# Tuning a minibinder against an alphaproteobacterial hydroxylase domain protein

The target was an aspartyl/asparaginyl/proline hydroxylase domain-containing protein from Alphaproteobacteria, and the starting design was a helical minibinder of 93 residues.

Target sequence (possibly one domain of the protein): MRNFLRIASGVNVVPVLTALAAKPGLWNADTLRTAHPQSPHSQADDILVFFNSIPADPLDIVDDIQTQPFPAWSELPQLRPLIFDLMRLTEASQLGRVIISRLAPGARIAPHVDEGAPATFYQRYQVALQSHPGALFRIGDETVNFASGDAYWINNRAEHEVINNSNDERIALVIDMRLA

Starting design: SRARRLLEKARIYSERNPMDLDIIRGSDTQYLEVFLKIFTFLLNALEEEAAKTDDEELAEELRELAEEFQDIVDNIEEELERQAAEAEEADGQ

In silico complex, binder last:
């Protein structure tokens, strides 16, 4: 495949799923990515772990690659082994955005292309925290149904979409990494 | 120059994030609070650079954009006050 590369399988996702179940208030504490009705993510629930804020220098306002930890980083320490293991595997030098995305059965992330300086500066990875048959990820002419515990590189600079045609929630950990 | 670059970046940001009255009135409180902070940040930066630049024509361009952003900030603040008044009214007593 040109748009997907499975970099790991059998990632231990249970500690994160358990923590998420214990802290339902984390979902949609920040709606910065999902709130606009025309956002491709408008049907998803989000937890922002690392995300952009107002840059220190106003010259960076349109090309800001800097992210900062949001409260969920401290609230979900279970994410750290997963993220740090993936950073070692990829030899990443820097984290960008880190987001947990949840799609109810029948919900979708609309077709879109990630654009701008962040999309060229970072490589995007996803860990399938929960993915059942029917939770389909399409990039271009390729489609994958991730298995829970898979970690993938994805080509988010090509048109992509997600359709959760399964009977349960689809939960993904999205991780932007700057590779050395 | 830094002033010219700021003018360019602020214009690009405003073009990508239009804040006309229809968008403002149709937006929820959390969305408006984010853009209030960003447009205030840019407004203050534009005014600061306008005061520092020796190029009077560029200074005037910066001030003109700052006035546009001030209008956006004022419109957002007005809508946030309207939403807060509605929330207190719905709360009743």
């Amino acid at each position: 495949m040109r748009n997907f590369l499975r970099i790991a399988s059998g990632v231990n996702v249970v500690p994160v799923l358990t923590a998420l179940a214990a802290k339902p208030g984390l979902w949609n504490a920040d709606t910065l990515r999902t709130a606009h009705p025309q956002s491709p993510h408008s049907q998803a629930d989000d937890i922002l772990v690392f995300f952009n804020s107002i840059p220190a220098d106003p010259l960076d306002i349109v090309d800001d690659i800097q992210t900062q930890p949001f409260p969920a980083w401290s609230e979900l320490p279970q994410l750290r082994p997963l993220i740090f293991d993936l950073m070692r595997l990829t030899e990443a030098s820097q984290l960008g955005r880190v987001i947990i995305s949840r799609l109810a059965p029948g919900a979708r992330i609309a077709p879109h292309v990630d654009e701008g300086a962040p999309a060229t500066f970072y490589q995007r990875y996803q860990v399938a925290l929960q993915s059942h048959p029917g939770a389909l990820f399409r990039i271009g002419d390729e489609t994958v149904n991730f298995a829970s515990g898979d970690a993938y590189w994805i080509n988010n600079r090509a048109e992509h979409e997600v359709i959760n045609n399964s009977n349960d929630e689809r939960i993904a950990l999205v991780i932007d990494m700057r590779l050395a | 120059s830094r002033a010219r670059r700021l003018l360019e970046k602020a214009r690009i940001y405003s073009e990508r994030n239009p804040m006309d009255l229809d968008i403002i009135r149709g937006s929820d409180t959390q969305y408006l609070e984010v853009f209030l902070k960003i447009f205030t940040f840019l407004l203050n930066a534009l005014e600061e650079e306008a005061a520092k630049t020796d190029d009077e024509e560029l200074a005037e361009e910066l001030r003109e954009l700052a006035e546009e952003f001030q209008d956006i900030v004022d419109n957002i603040e007005e809508e946030l006050e309207r939403q807060a008044a509605e929330a207190e009214e719905a709360d009743g007593q």

All structures and changes in binding described here were computed, and none was measured at the bench.

The binder's helix 1 lay against a short target helix. Binder R5, L6, K9, I12 and Y13 together covered target P58, L59, I61 and V62, while binder R2 and K9 formed salt bridges to target D57 and D63, respectively. On helix 3, binder I38, F41, L42 and A45 met target I54, P55, P58 and I61. Near the start of that helix, binder Q30 hydrogen-bonded to target T31, and binder Y31 and V34 rested against target H36 and L32.

Each variant was made from, and compared with, the best design so far, called the parent sequence. Edits always refer to binder residues.

## 1. R16M

R16M was predicted to impair binding. The arginine, on helix 1, only grazed target V62, and the methionine did the same. The contacts therefore offered no explanation, though a charged side chain may suit this peripheral position better than a nonpolar one.

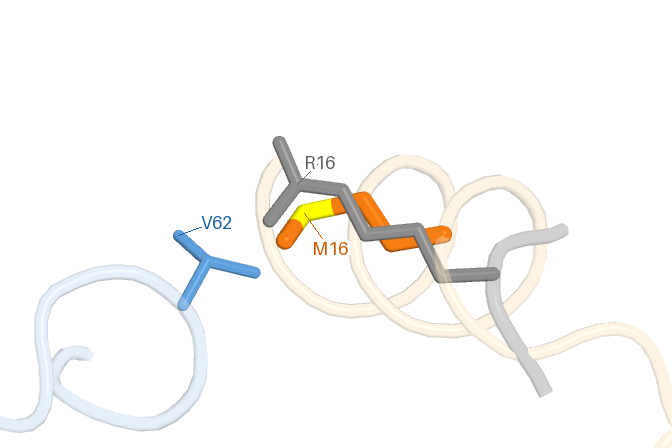
Close-up of R16M beside target V62, with the old side chain in gray, the new one in orange and target residues in blue. The close-ups each come from a single predicted structure, whose polar contacts are dashed; the text counts only contacts that most of the models share.

## 2. L6P/K37I

Predicted affinity was far lower with L6P/K37I. Binder L6 had packed against target P58 and L59, while binder K37 had just brushed target I54; the variant could not be placed reliably. Proline lacks the backbone NH that a helix needs, making L6P the likelier culprit, but the edits were not separated.

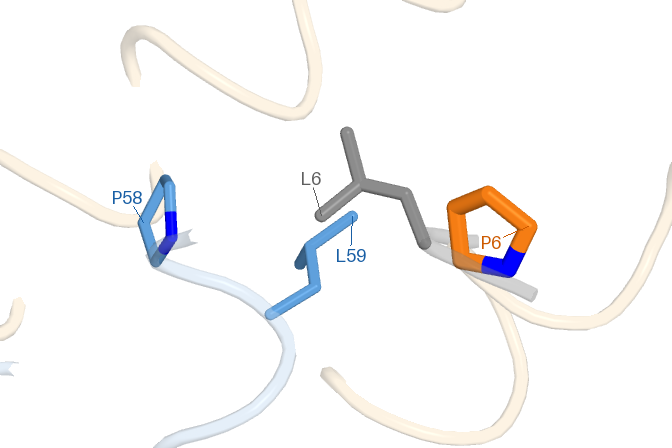
Close-up of L6P with target P58 and L59.

## 3. F35Q

F35Q was predicted to improve binding, and it entered the parent sequence. Neither side chain at this helix 3 position made lasting contact with the target, so the effect was presumably indirect. Binder D28 gained a hydrogen bond to target T31, binder Q30 gained one to that residue's backbone, and binder I38 reached target I61. Meanwhile, binder K9 lost its packing with target V62, as did binder F41 with target P55.

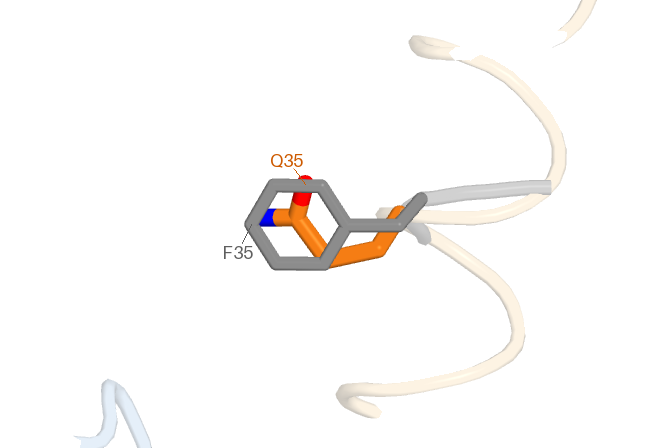
Close-up of F35Q, with no target residue near enough to draw.

## 4. Q30F

The modelled interface deteriorated with Q30F. The glutamine, early in helix 3, had hydrogen-bonded to target A29, D30 and T31, partly through their backbone. Phenylalanine instead leaned on target D30 and L32. Its ring cannot replace those bonds, and the new packing apparently did not compensate along this polar loop.

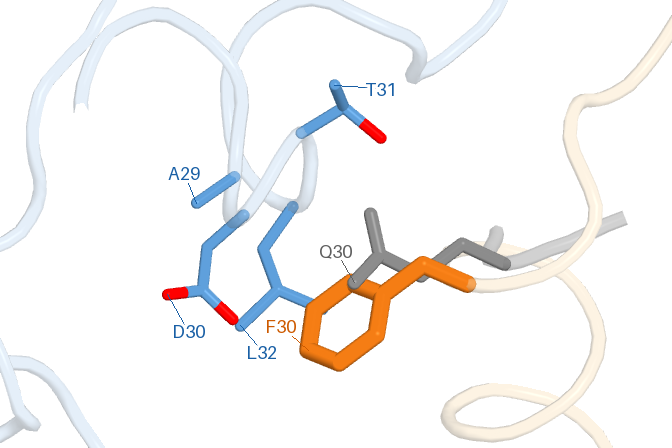
Close-up of Q30F with target A29, D30, T31 and L32.

## 5. E15T

E15T was predicted to be tolerated, with essentially no change, and was not carried forward. Neither glutamate nor threonine at this helix 1 position engaged the target consistently, which may explain why removing the charge mattered so little.

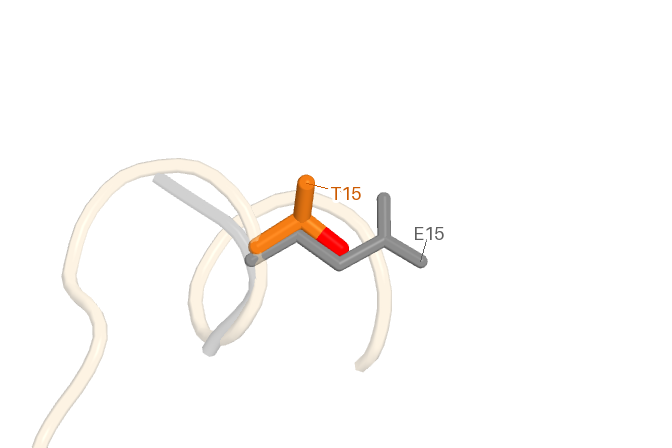
Close-up of E15T, with no target residue in drawing range.

## 6. D28S

With D28S, predicted affinity stayed about level, and the parent sequence was retained. The aspartate, in the loop before helix 3, had hydrogen-bonded to target T31, whereas serine only skimmed target A35. That hydrogen bond thus seemed dispensable, at least with a small polar replacement.

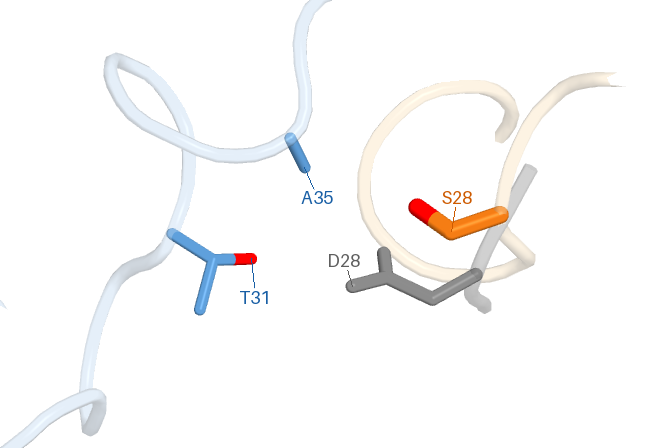
Close-up of D28S with target T31 and A35.

## 7. L6K/Y31F

L6K/Y31F was predicted to destabilize the complex severely. Binder L6 had sat against target P58 and L59, and binder Y31 against target A35, H36 and P37, but the variant had no dependable binding position. Lysine brought a charge to a nonpolar patch, while phenylalanine removed only a hydroxyl. The first looked the harsher change, although either could have contributed.

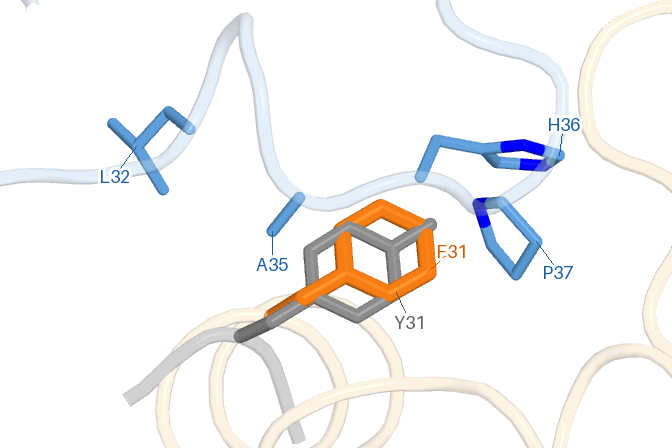
Close-up of Y31F with target L32, A35, H36 and P37.

## 8. D28H

D28H was predicted to be highly damaging. Histidine gave up the aspartate's hydrogen bond to target T31 and packed against target A35. Because serine had lost the same bond without penalty, the ring's bulk or shape was the more plausible problem in this binder loop.

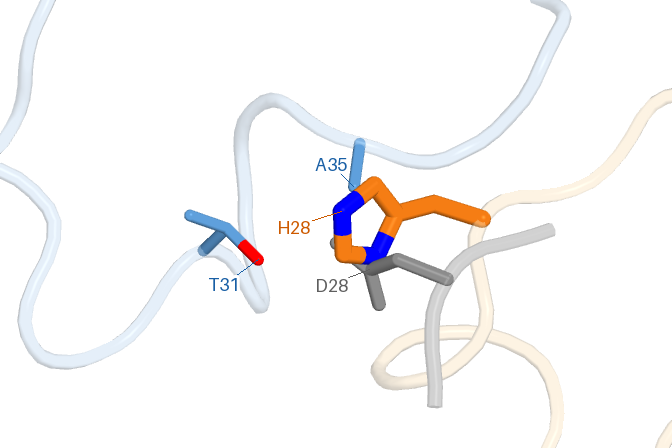
Close-up of D28H with target T31 and A35.

## 9. Y13E/N17L

Predicted affinity fell sharply with Y13E/N17L. Binder Y13 had covered target I61 and V62, and binder N17, in the loop after helix 1, had lightly touched target H36. No trustworthy arrangement emerged afterward. Replacing an aromatic ring with a carboxylate beside nonpolar side chains was probably costly, but N17L could not be cleared.

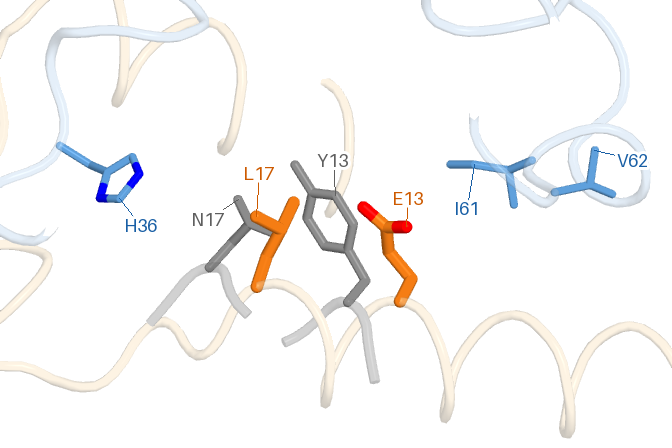
Close-up of Y13E/N17L with target H36, I61 and V62.

## 10. R5Q/I12F

The modelled interface deteriorated greatly with R5Q/I12F. Both helix 1 positions kept their partners, with binder residue 5 against target L59 and binder residue 12 against target V62. These contacts did not account for the result, and neither the lost charge nor the larger ring could be singled out.

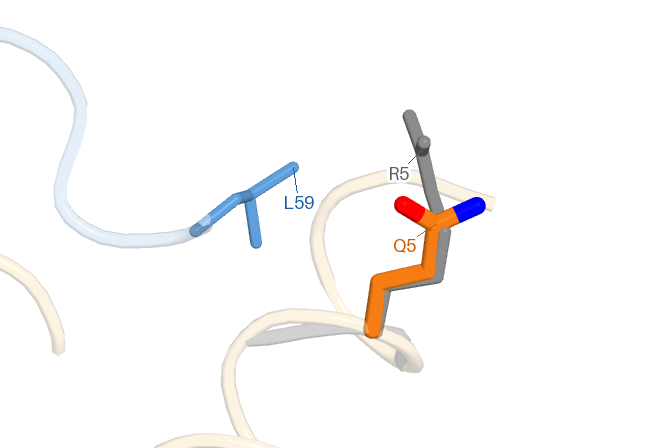
Close-up of R5Q with target L59, showing the old binder overlaid on the new pose.

## 11. L42N

L42N was predicted to impair binding drastically. The leucine on helix 3 had packed against target I61, and with asparagine the binder's placement became uncertain. The side chains are similar in size, so polarity was the likely cause: burying an amide against isoleucine strips away water without supplying new hydrogen-bond partners.

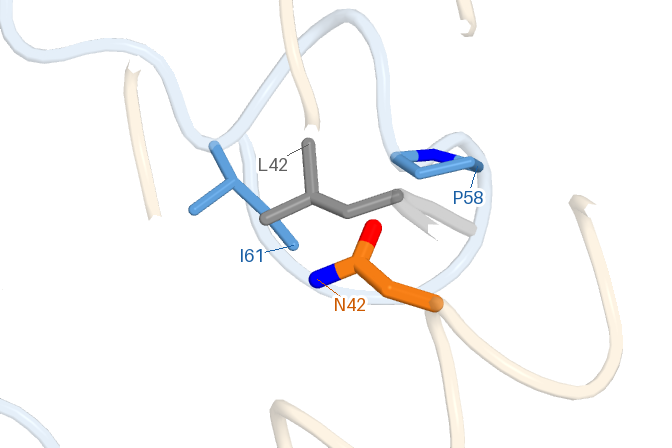
Close-up of L42N with target P58 and I61.

## 12. D28M

Predicted affinity was much lower for D28M. The aspartate had hydrogen-bonded to target T31, whereas the methionine variant gave no reliable pose to inspect. Alongside the serine and histidine results, this suggested that the binder loop had little tolerance for larger side chains here.

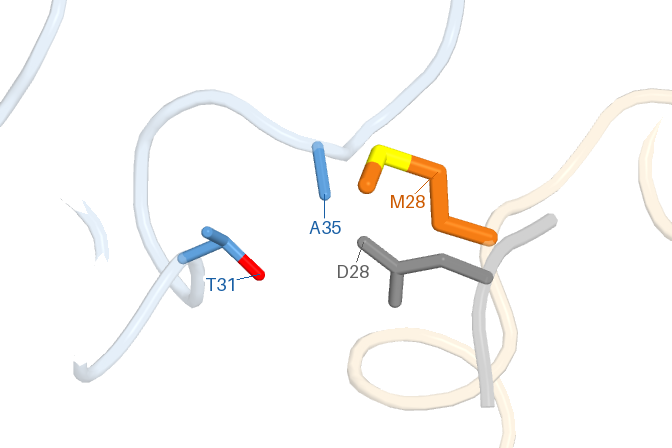
Close-up of D28M with target T31 and A35.

## 13. F41M/A90D

F41M/A90D was predicted to stabilize the complex, and both edits joined the parent sequence. Methionine, on helix 3, kept the phenylalanine's contacts with target I54, P58 and I61. Binder position 90, on helix 4, had no persistent target contact before or after.

Binder K9 moved from target L59 back to V62, and binder K37 settled against target I54. Binder L6 lost target P58, and binder Q30 lost its bond to the backbone of target A29. A flexible methionine may have fitted the patch better than a rigid ring, but neither edit was tested alone.

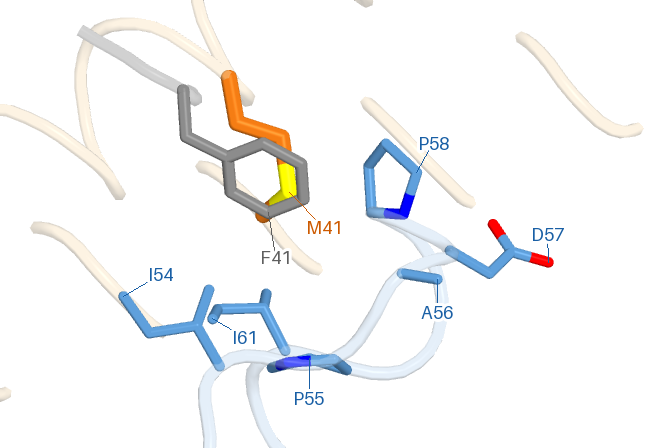
Close-up of F41M with target I54, P55, A56, D57, P58 and I61.

## 14. T29S

T29S was predicted to be advantageous and was carried forward. Neither residue, at the start of helix 3, held a contact with the target. Nearby, binder S27 came to rest against target H36. Binder Q30 regained its bond to the backbone of target A29, while losing side-chain bonds to target D30 and T31. Removing a methyl group perhaps let the adjoining binder loop settle differently.

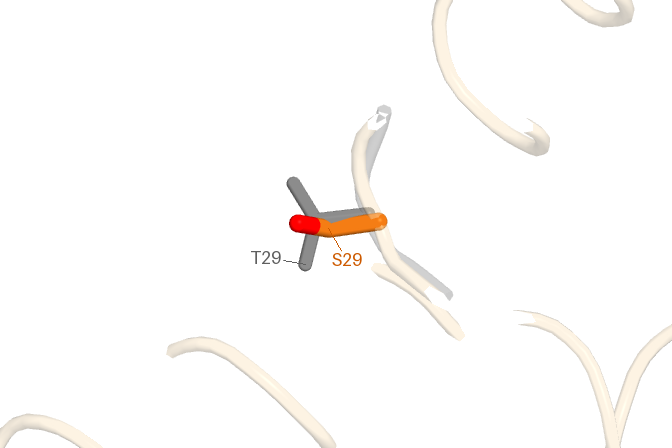
Close-up of T29S, with no target residue close enough to show.

## 15. V34W/I38W

V34W/I38W was predicted to destabilize the complex markedly. Binder V34 had only grazed target L32 and I54, whereas its replacement packed against L32. Binder W38 kept the isoleucine's contacts with target I54 and I61 and added P55, and binder Q30 picked up packing with target D30. Despite the added contact, two bulky rings on helix 3 may have been more than this surface could accommodate; their separate effects remained unknown.

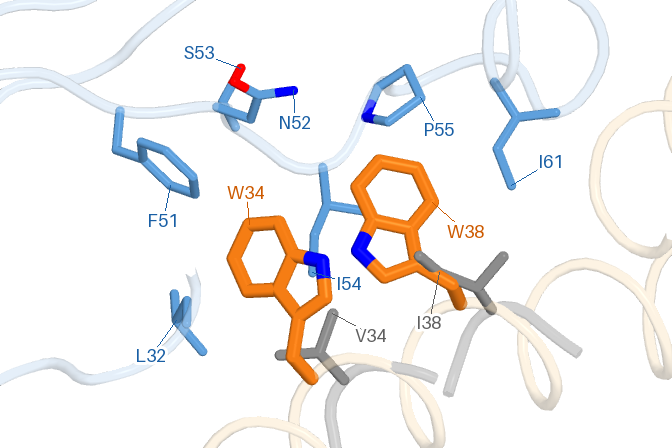
Close-up of V34W/I38W with target L32, F51, N52, S53, I54, P55 and I61.

## 16. I23L/D28E

I23L/D28E lowered predicted affinity. On helix 2, leucine kept the isoleucine's contact with target Q38 and added target P37. Binder E28 preserved the aspartate's packing and backbone hydrogen bond with target A35 but lost the bond to target T31, which binder Q30 took up. Another unfavorable enlargement of residue 28 fitted the earlier pattern, although I23L might have shared responsibility.

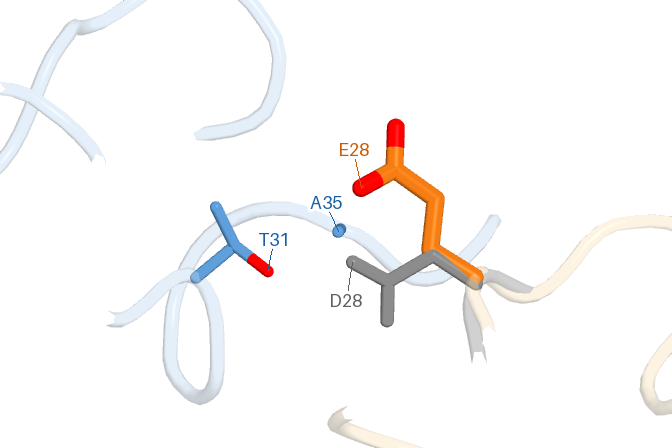
Close-up of D28E with target T31 and A35.

## 17. Y31L

Y31L was predicted to be damaging. Leucine, on helix 3, retained the tyrosine's contact with target H36 and added A35, but its surroundings rearranged. Binder P18 and I23 moved onto target H36, with P18 also forming a backbone hydrogen bond. Binder S27 lost target H36, binder I23 left target Q38, and binder D28 lost its backbone bond to target A35. The tyrosine may have helped hold these loops in register.

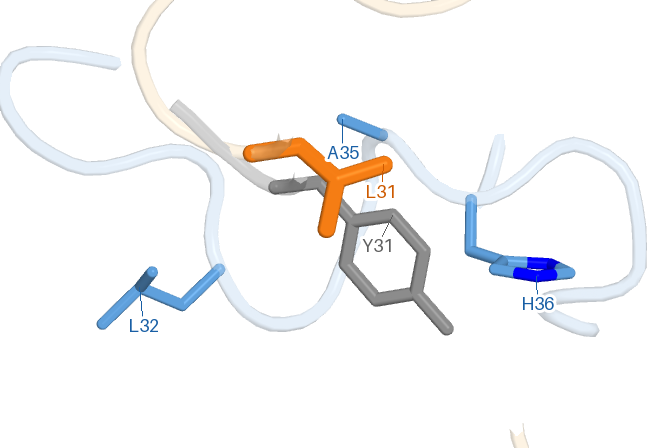
Close-up of Y31L with target L32, A35 and H36.

## 18. K9L

The modelled interface deteriorated substantially with K9L. The lysine on helix 1 had both packed against target V62 and formed a salt bridge with target D63. Leucine touched target L59 and V62 but could not pair with the aspartate, probably the main cost. Elsewhere, binder Y13, I23 and S27 lost target V62, Q38 and H36, respectively. A new bond from binder Q30 to target T31 and packing of binder Y31 against target P37 did not appear to compensate.

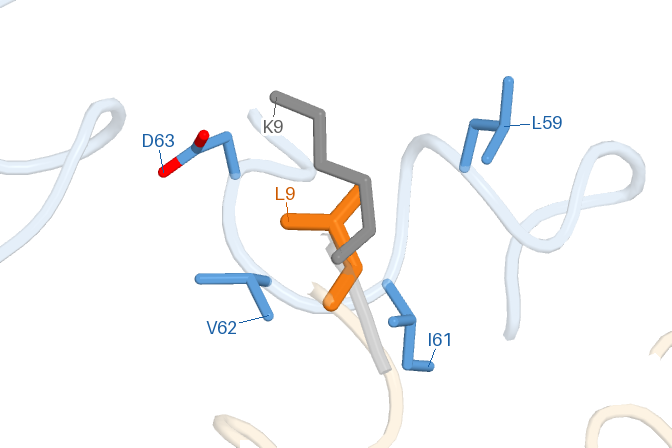
Close-up of K9L with target L59, I61, V62 and D63.

## The final design

The best design was variant 14, carrying T29S/F35Q/F41M/A90D. Its predicted binding was far better than that of the starting design, and its interface was modelled with confidence.

Final sequence: SRARRLLEKARIYSERNPMDLDIIRGSDSQYLEVQLKIFTMLLNALEEEAAKTDDEELAEELRELAEEFQDIVDNIEEELERQAAEAEEDDGQ

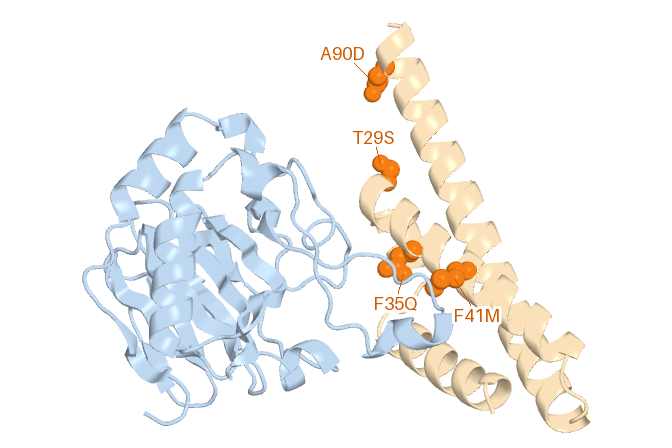
The whole final complex, with the target in pale blue, the binder in pale orange and side chains that differ from the start as orange spheres.

## What this target wants from a binder

The predictions favored nonpolar cover over target I54, P58, L59, I61 and V62, supplied by binder L6, I12, Y13, I38, M41, L42 and A45. The clearest evidence was for leucine over asparagine at position 42; support for L6, I12, Y13, I38 and M41 came only from paired edits. At the acidic rim, the models favored lysine at binder position 9, able to pack against target V62 while pairing with D63. Binder R2 paired with target D57 but was never varied, and binder R16 was preferred to methionine for unclear reasons.

Along the target loop from A29 to Q38, the predictions favored hydrogen-bonding glutamine at binder position 30, tyrosine at 31 against target H36, and a small polar residue, aspartate or serine, at 28. Binder S29 and Q35 helped without steady target contact, making positions beside the interface worth exploring.

The predictions argued against enlarging binder residue 28, placing tryptophans at both 34 and 38, putting polar groups or a helix-breaking proline into the nonpolar patch, and trading a salt bridge or hydrogen bonds for extra hydrophobic contact.